Design review of a nanobody against a Burkholderiales DUF2917 domain-containing protein

The target was a DUF2917 domain-containing protein from Burkholderiales.

Target sequence, possibly a single domain of the protein: MKDHSDTHPTVRRMLWLPAGRISRLNGRARLRVTRGLIWLTVDGQLDDHMLSVGERFTLHRGDHAMLQALDATAGLEIVEPAPAGWPRRLLAMLRGVERRLAGATS

Starting nanobody, numbered sequentially along the chain like the target: QVQLVESGGGLVQAGDSLRLSCAASGRTDSIILMGWFRQAPGKERERVASIITSTGSTDYADSVKGRFTISRDNAKRTLYLQMNTLKPEDTAVYYCAAKEPFSRLYWGQGTQVTVSS

Here is the predicted structure of the unmutated complex.
């Protein structure tokens, strides 16, 4: 396999916010407004951001952001790191090995 | 609690300049950001330019950078948009907007700008 595993895989999702609705988004992400108007703040930063359709914003690791839909339902495309997998895949592999039980009953 | 009234729109030719004004009245002391937005027929309203009232920091949409200038006259409570080198693509209703913290925007009624080629 190629060494693309050094770059964390990302997922893309759509978020719809009804007018006035506030949502939080934490950590690394790239945003693009697909509909409506968004008010965006990042904790610890003084500037507020107003974004309209087609505009983008980048959140970095450790950022804590608040998003508010203004006036109308807003849409956003969000690209963020894939969540870390649980060890279920490891446990499934271990269960496969364990199913080769030594025990025929004697 | 805040009223916004735009003026200065009109019909101009490509390459012309136009200056929009937005007079703010009422309780304006809590406004943290003002801006100009525009809406062309069949399109969503888009941000053109914005200004943070406490710092004077400005921001512009890519499509207007270098051509448009937002400014504010605090004494007159007036927001301006100087539009230079106008293009047919700038044709829209232009709206003034103001924001208080954690609230929706206040909007004006809009002023039509039409740019013919």
């Amino acid at each position: 396999m190629k060494d693309h595993s050094d770059t964390h895989p990302t997922v893309r999702r759509m978020l719809w916010l009804p007018a006035g609705r506030i949502s939080r988004l934490n950590g690394r992400a790239r945003l693009r407004v697909t509909r409506g108007l968004i008010w965006l703040t990042v904790d610890g930063q003084l500037d507020d951001h107003m974004l309209s359709v087609g505009e983008r914003f980048t959140l970095h690791r450790g950022d804590h952001a608040m998003l508010q839909a203004l006036d109308a339902t807003a849409g956003l495309e969000i690209v963020e790191p894939a969540p870390a997998g649980w060890p279920r895949r490891l446990l499934a592999m271990l269960r496969g090995v364990e199913r080769r039980l030594a025990g025929a009953t004697s | 609690q805040v009223q916004l009234v735009e003026s200065g729109g009109g019909l101009v030719q490509a390459g012309d300049s136009l200056r929009l004004s937005c007079a703010a009245s009422g309780r304006t002391d809590s406004i943290i950001l003002m801006g100009w937005f525009r809406q062309a027929p069949g399109k969503e309203r888009e941000r053109v330019a914005s200004i943070i009232t406490s710092t004077g920091s400005t921001d512009y949409a890519d499509s207007v950078k270098g051509r448009f200038t937002i400014s504010r006259d605090n004494a007159k409570r007036t927001l301006y948009l100087q539009m230079n080198t106008l293009k047919p693509e700038d044709t829209a209703v232009y709206y003034c907007a103001a924001k208080e913290p954690f609230s929706r925007l206040y909007w004006g009624q809009g002023t039509q700008v039409t740019v013919s080629s």

All structures and binding effects described here were computed, and none was measured.

The first step, L105V in CDR3, was predicted to boost binding. The binder's Leu105 had rested against the target's Met50 and Leu70. The shorter valine kept only Leu70, while the binder's Leu33 picked up a contact with the target's Asp48. A compact hydrophobic side chain may have let the neighboring loops settle more comfortably, though the contacts alone did not make the reason clear. The Val105 design became the running best.

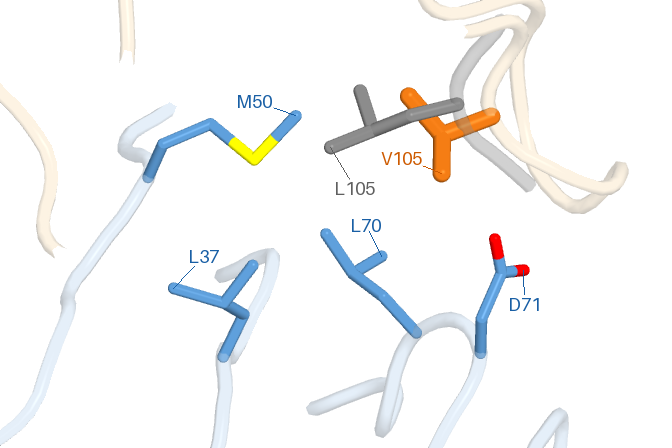
L105V beside the target's Leu37, Met50, Leu70 and Asp71, with the old side chain in gray, the new one in orange and target residues in blue. Here and below, any dashes link polar atoms that lie close in one sampled model; some don't hold up in repeat predictions, and the text doesn't count them.

With L33R in CDR1, predicted affinity decreased sharply. The binder's Leu33 had lain against the target's Asp48 and Met50, and the arginine variant could not be placed on the target with confidence. Pairing arginine with a nearby aspartate looks attractive, but this position also covered a methionine, and burying a charge there probably cost more than a salt bridge could repay. Leu33 stayed.

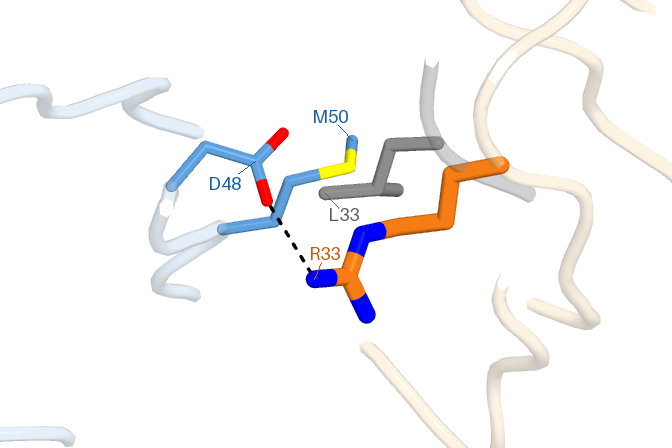
L33R with the target's Asp48 and Met50.

F102I, in CDR3, was predicted to be harmless, leaving binding about where it was. Isoleucine touched the same target residues as the binder's Phe102 had, namely Ile22, Trp39 and Met66. This nonpolar patch apparently had no special need for an aromatic ring and accepted a branched aliphatic side chain just as well. With nothing gained, the running best kept Phe102.

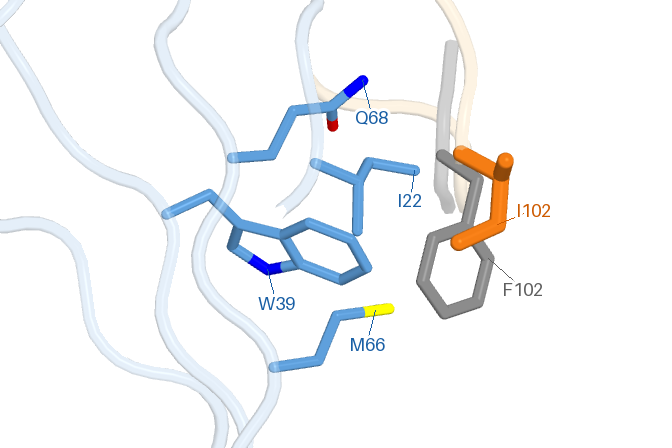
F102I with the target's Ile22, Trp39, Met66 and Gln68.

The modelled interaction got weaker with S57G in CDR2. The binder's Ser57 had formed a hydrogen bond with Asp47, in a loop of the target. Glycine made no lasting contact, and the binder's Ile52 also lost touch with the target's Asp48. The serine probably helped hold CDR2 against this acidic loop, and glycine's added flexibility may have loosened it further. The mutation was dropped.

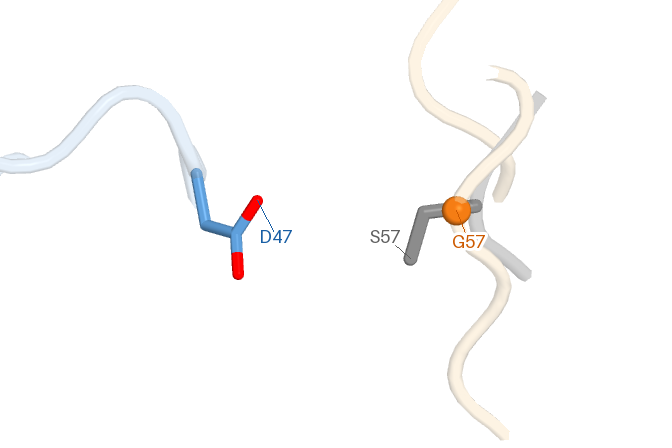
S57G with the target's Asp47.

The next step combined S57G with F102D and R104H in CDR3, for a large predicted loss. No reliable pose emerged. In the running best, Ser57 had bonded to the target's Asp47, Phe102 had covered its Ile22, Trp39 and Met66, and Arg104 had only grazed its Asp71. S57G had done less damage alone, so the CDR3 mutations likely added to it. A carboxylate on a nonpolar patch was the natural suspect, but the two were not separated, and none of the three was kept.

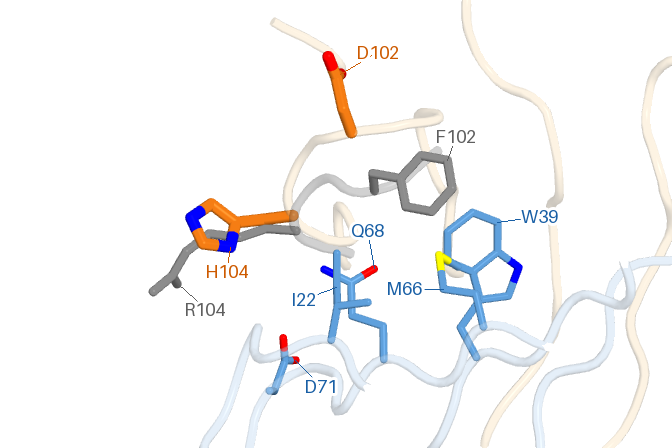
F102D and R104H with the target's Ile22, Trp39, Met66, Gln68 and Asp71.

F102N on its own was predicted to diminish binding greatly. The binder's Phe102 had sat on the target's Ile22, Trp39 and Met66, whereas the asparagine variant had no dependable placement. Since isoleucine had been tolerated and a neutral amide was not, the position seemed to need hydrophobic bulk, and merely avoiding charge was not enough. Phe102 was retained.

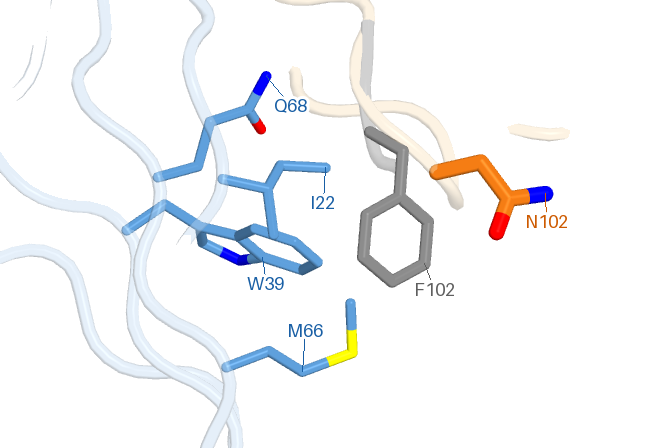
F102N with the target's Ile22, Trp39, Met66 and Gln68.

Another CDR3 mutation, K99Q, was predicted to be very harmful. The binder's Lys99 had run along the target's Trp39, Met50 and Leu70 and made a hydrogen bond to its Gln68. With glutamine, the binding pose became uncertain. Lysine offers a long, slender hydrocarbon stem tipped with a positive charge, a good match for a tryptophan with polar groups nearby. Glutamine, shorter and neutral, presumably could not fill both roles, and Lys99 remained.

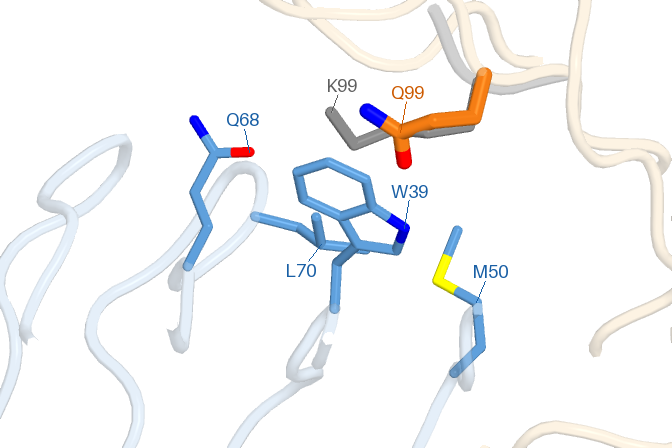
K99Q, laid onto the earlier design's pose, with the target's Trp39, Met50, Gln68 and Leu70.

Predicted affinity decreased steeply with V105Y. The binder's Val105 had leaned on the target's Leu70, and the tyrosine variant yielded no trustworthy complex. Together with the preference for valine over leucine, this suggested a tight space in which a large, rigid ring would crowd the surrounding residues. The running best kept its valine.

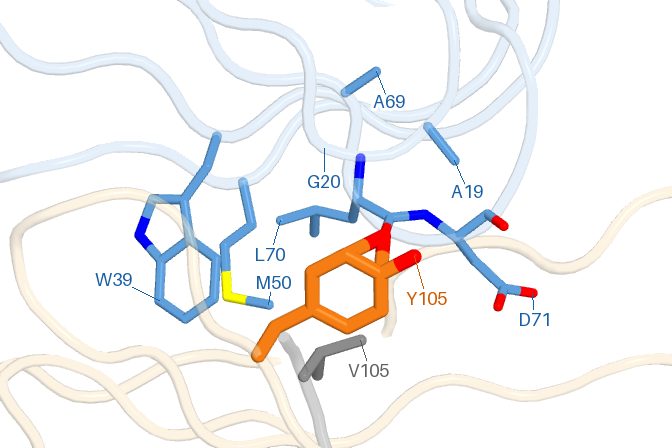
V105Y with the target's Ala19, Gly20, Trp39, Met50, Ala69, Leu70 and Asp71.

L33Y brought a predicted gain. Where the binder's Leu33 had contacted the target's Asp48 and Met50, tyrosine kept Met50 and reached Trp39. An aromatic ring suits both tryptophan and methionine, which may explain the benefit. The rest of the interface shifted too: the binder's Thr55 gained the target's Leu46, while the binder's Arg47, Lys99 and Phe102 stopped packing against the target's Met50, Leu70 and Met66, respectively. The fit of the new ring evidently mattered more than preserving every earlier contact. Tyr33 joined Val105 in the running best.

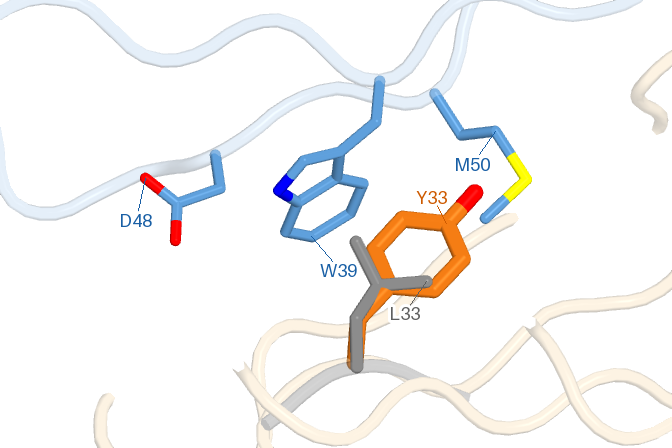
L33Y with the target's Trp39, Asp48 and Met50.

Making Y33S, S57V and V105A together left the modelled interaction much weaker. On the binder, Ser33 gave up the tyrosine's contacts with the target's Trp39 and Met50 for a hydrogen bond to Asp48. Val57 could not replace the serine's bond to the target's Asp47. Ala105 hardly reached the target's Leu70, whereas valine in the running best had touched both that residue and Met50. New contacts from the binder's Ile32 to the target's Asp48, and from its Phe102 to the target's Met66, did not compensate. Each mutation removed something plausibly useful, so the blame could not be divided, and the set was discarded.

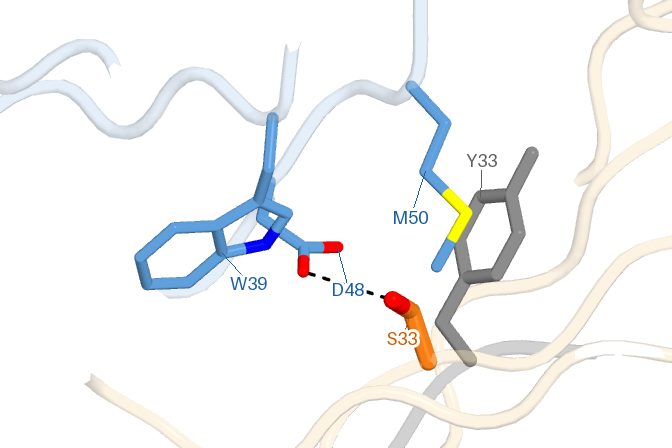
Y33S with the target's Trp39, Asp48 and Met50.

A large predicted loss followed from the combination of Y33R, S57Y and K99V. The variant could not be positioned reliably. It had replaced the binder's Tyr33 on the target's Trp39 and Met50, its Ser57 bonded to Asp47, and its Lys99 on Trp39. Arginine at position 33 had already fared badly alone and could have been enough, so this step said little about the other two mutations. The running best was unchanged.

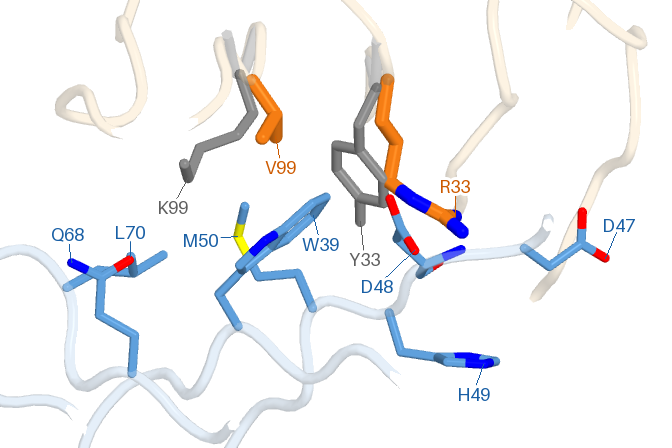
Y33R and K99V, laid onto the earlier design's pose, with the target's Trp39, Asp47, Asp48, His49, Met50, Gln68 and Leu70.

S103H in CDR3 was predicted to diminish binding. Neither the binder's original serine nor the histidine made a stable contact with the target, so the contacts did not explain the result. An indirect effect on the shape of the loop was possible. The mutation was not adopted at this step.

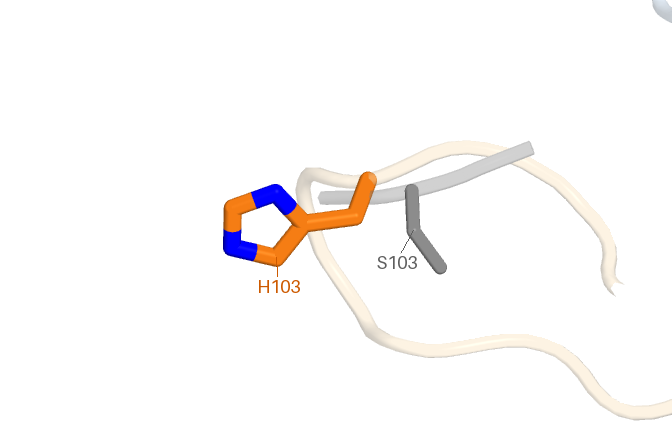
S103H, with no target residue close enough to be drawn.

Predicted affinity increased when I32E in CDR1, S57H and S103H were made together. The binder's Glu32 stayed against the target's Trp39, as isoleucine had, although it brought a negative charge close to the target's Asp48. His57 preserved the hydrogen bond to the target's Asp47 and also packed against that residue, while His103 still made no lasting contact. The closer fit of His57 was a plausible source of the gain, but no variant isolated it. S103H had been unfavorable alone, so it was either outweighed or behaved differently in this company. All three mutations entered the running best.

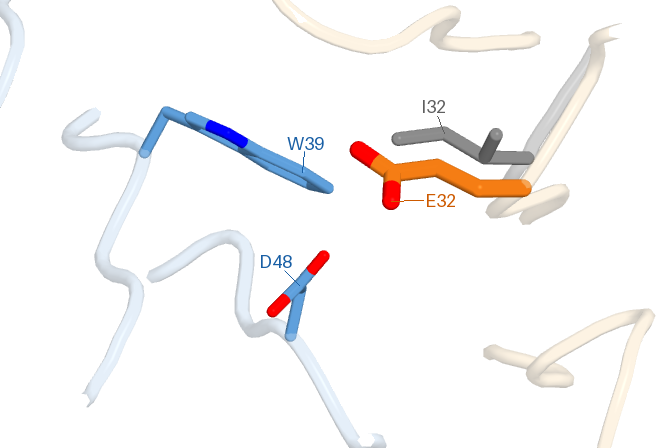
I32E with the target's Trp39 and Asp48.

The trio of I52V in CDR2, K99L and V105M was predicted to be highly harmful. No convincing pose was found. Beforehand, the binder's Ile52 had lain on the target's Asp47 and Asp48, Lys99 on its Trp39, and Val105 on its Met50 and Leu70. The mutations shortened the first side chain, removed the charge from the second and lengthened the third. All were reasonable suspects, and keeping the residues hydrophobic was evidently insufficient. None was carried forward.

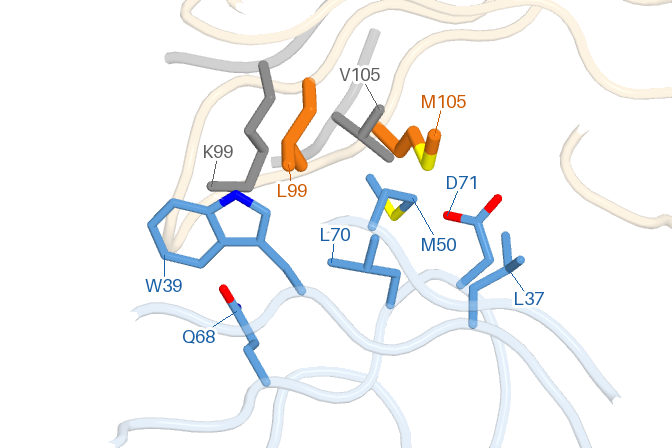
K99L and V105M with the target's Leu37, Trp39, Met50, Gln68, Leu70 and Asp71.

With K99S alone, the modelled interaction got far weaker. By then the only steady partner of the binder's Lys99 was the target's Trp39, yet the serine variant had no credible pose. Serine lacks both the reach and the charge that let lysine lie favorably against an indole ring. As with glutamine, the result suggested that this position mattered greatly, even though it now appeared to touch little. Lys99 was kept.

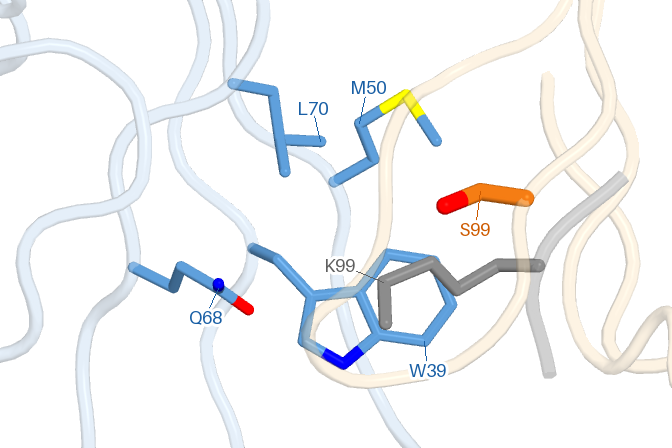
K99S with the target's Trp39, Met50, Gln68 and Leu70.

Y33H, T55D in CDR2 and K99R together were predicted to diminish binding severely. The pose was again too uncertain to interpret. In the running best, Tyr33 had covered the target's Trp39 and Met50, Thr55 had touched its Leu46 and hydrogen-bonded to its Asp47, and Lys99 had rested on its Trp39. Histidine offered a smaller, more polar ring, aspartate risked repulsion from the target's Asp47, and arginine kept the charge in a bulkier form. Their separate effects remained unknown, and the running best stood.

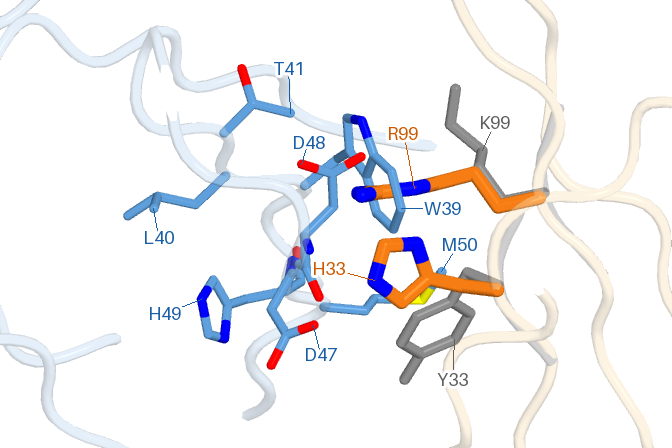
K99R and Y33H, laid onto the earlier design's pose, with the target's Trp39, Leu40, Thr41, Asp47, Asp48, His49 and Met50.

The best design overall was the one from step 13, carrying I32E, L33Y, S57H, S103H and L105V. It was predicted to bind far better than the starting nanobody, with moderate confidence in the modelled interface.

Final sequence: QVQLVESGGGLVQAGDSLRLSCAASGRTDSIEYMGWFRQAPGKERERVASIITSTGHTDYADSVKGRFTISRDNAKRTLYLQMNTLKPEDTAVYYCAAKEPFHRVYWGQGTQVTVSS

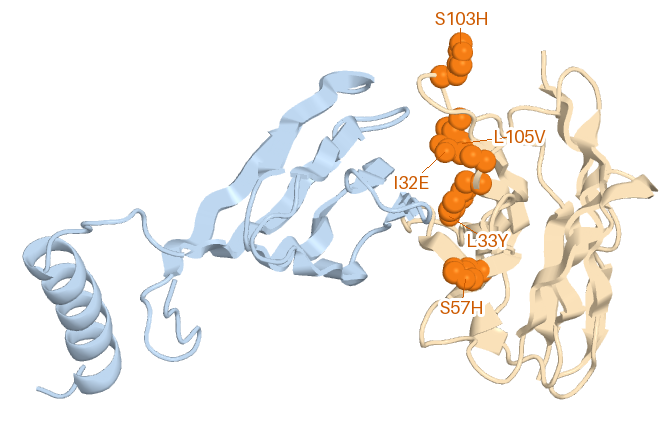
The whole final complex, with the target in pale blue, the binder in pale orange and the side chains that differ from the start as orange spheres.

The predictions favored a binder that covered the target's strand residues Trp39 and Met50 and the nearby Leu70 with well-sized side chains. On the binder, that meant tyrosine at position 33, lysine at 99 and a compact hydrophobic residue, valine, at 105. Position 102 favored a hydrophobic side chain, phenylalanine or isoleucine, when tested, although it was not among the steady contacts of the final model. At the target's acidic loop, the predictions favored a hydrogen-bonding residue at binder position 57, serine or histidine, facing Asp47, with the binder's Ile52 and Thr55 alongside. Glu32 and His103 came in with His57 and had no demonstrated benefit of their own.

The binder's framework supplied the rest of the modelled interface and was never varied. Its Phe37 lay on the target's Leu37 and Met50, and its Glu44 met the target's Arg35, Gly36 and Val53. Its Arg47 formed a salt bridge with the target's Glu55 and hydrogen bonds with Met50 and Ser52, while its Trp107 touched the target's Leu37 and bonded to Asp71. The predictions argued against arginine at binder position 33, glycine at 57, a small polar residue at 102 and a bulky ring at 105. They also argued against replacing Lys99, since every variant that did so, alone or in combination, suffered a large predicted loss.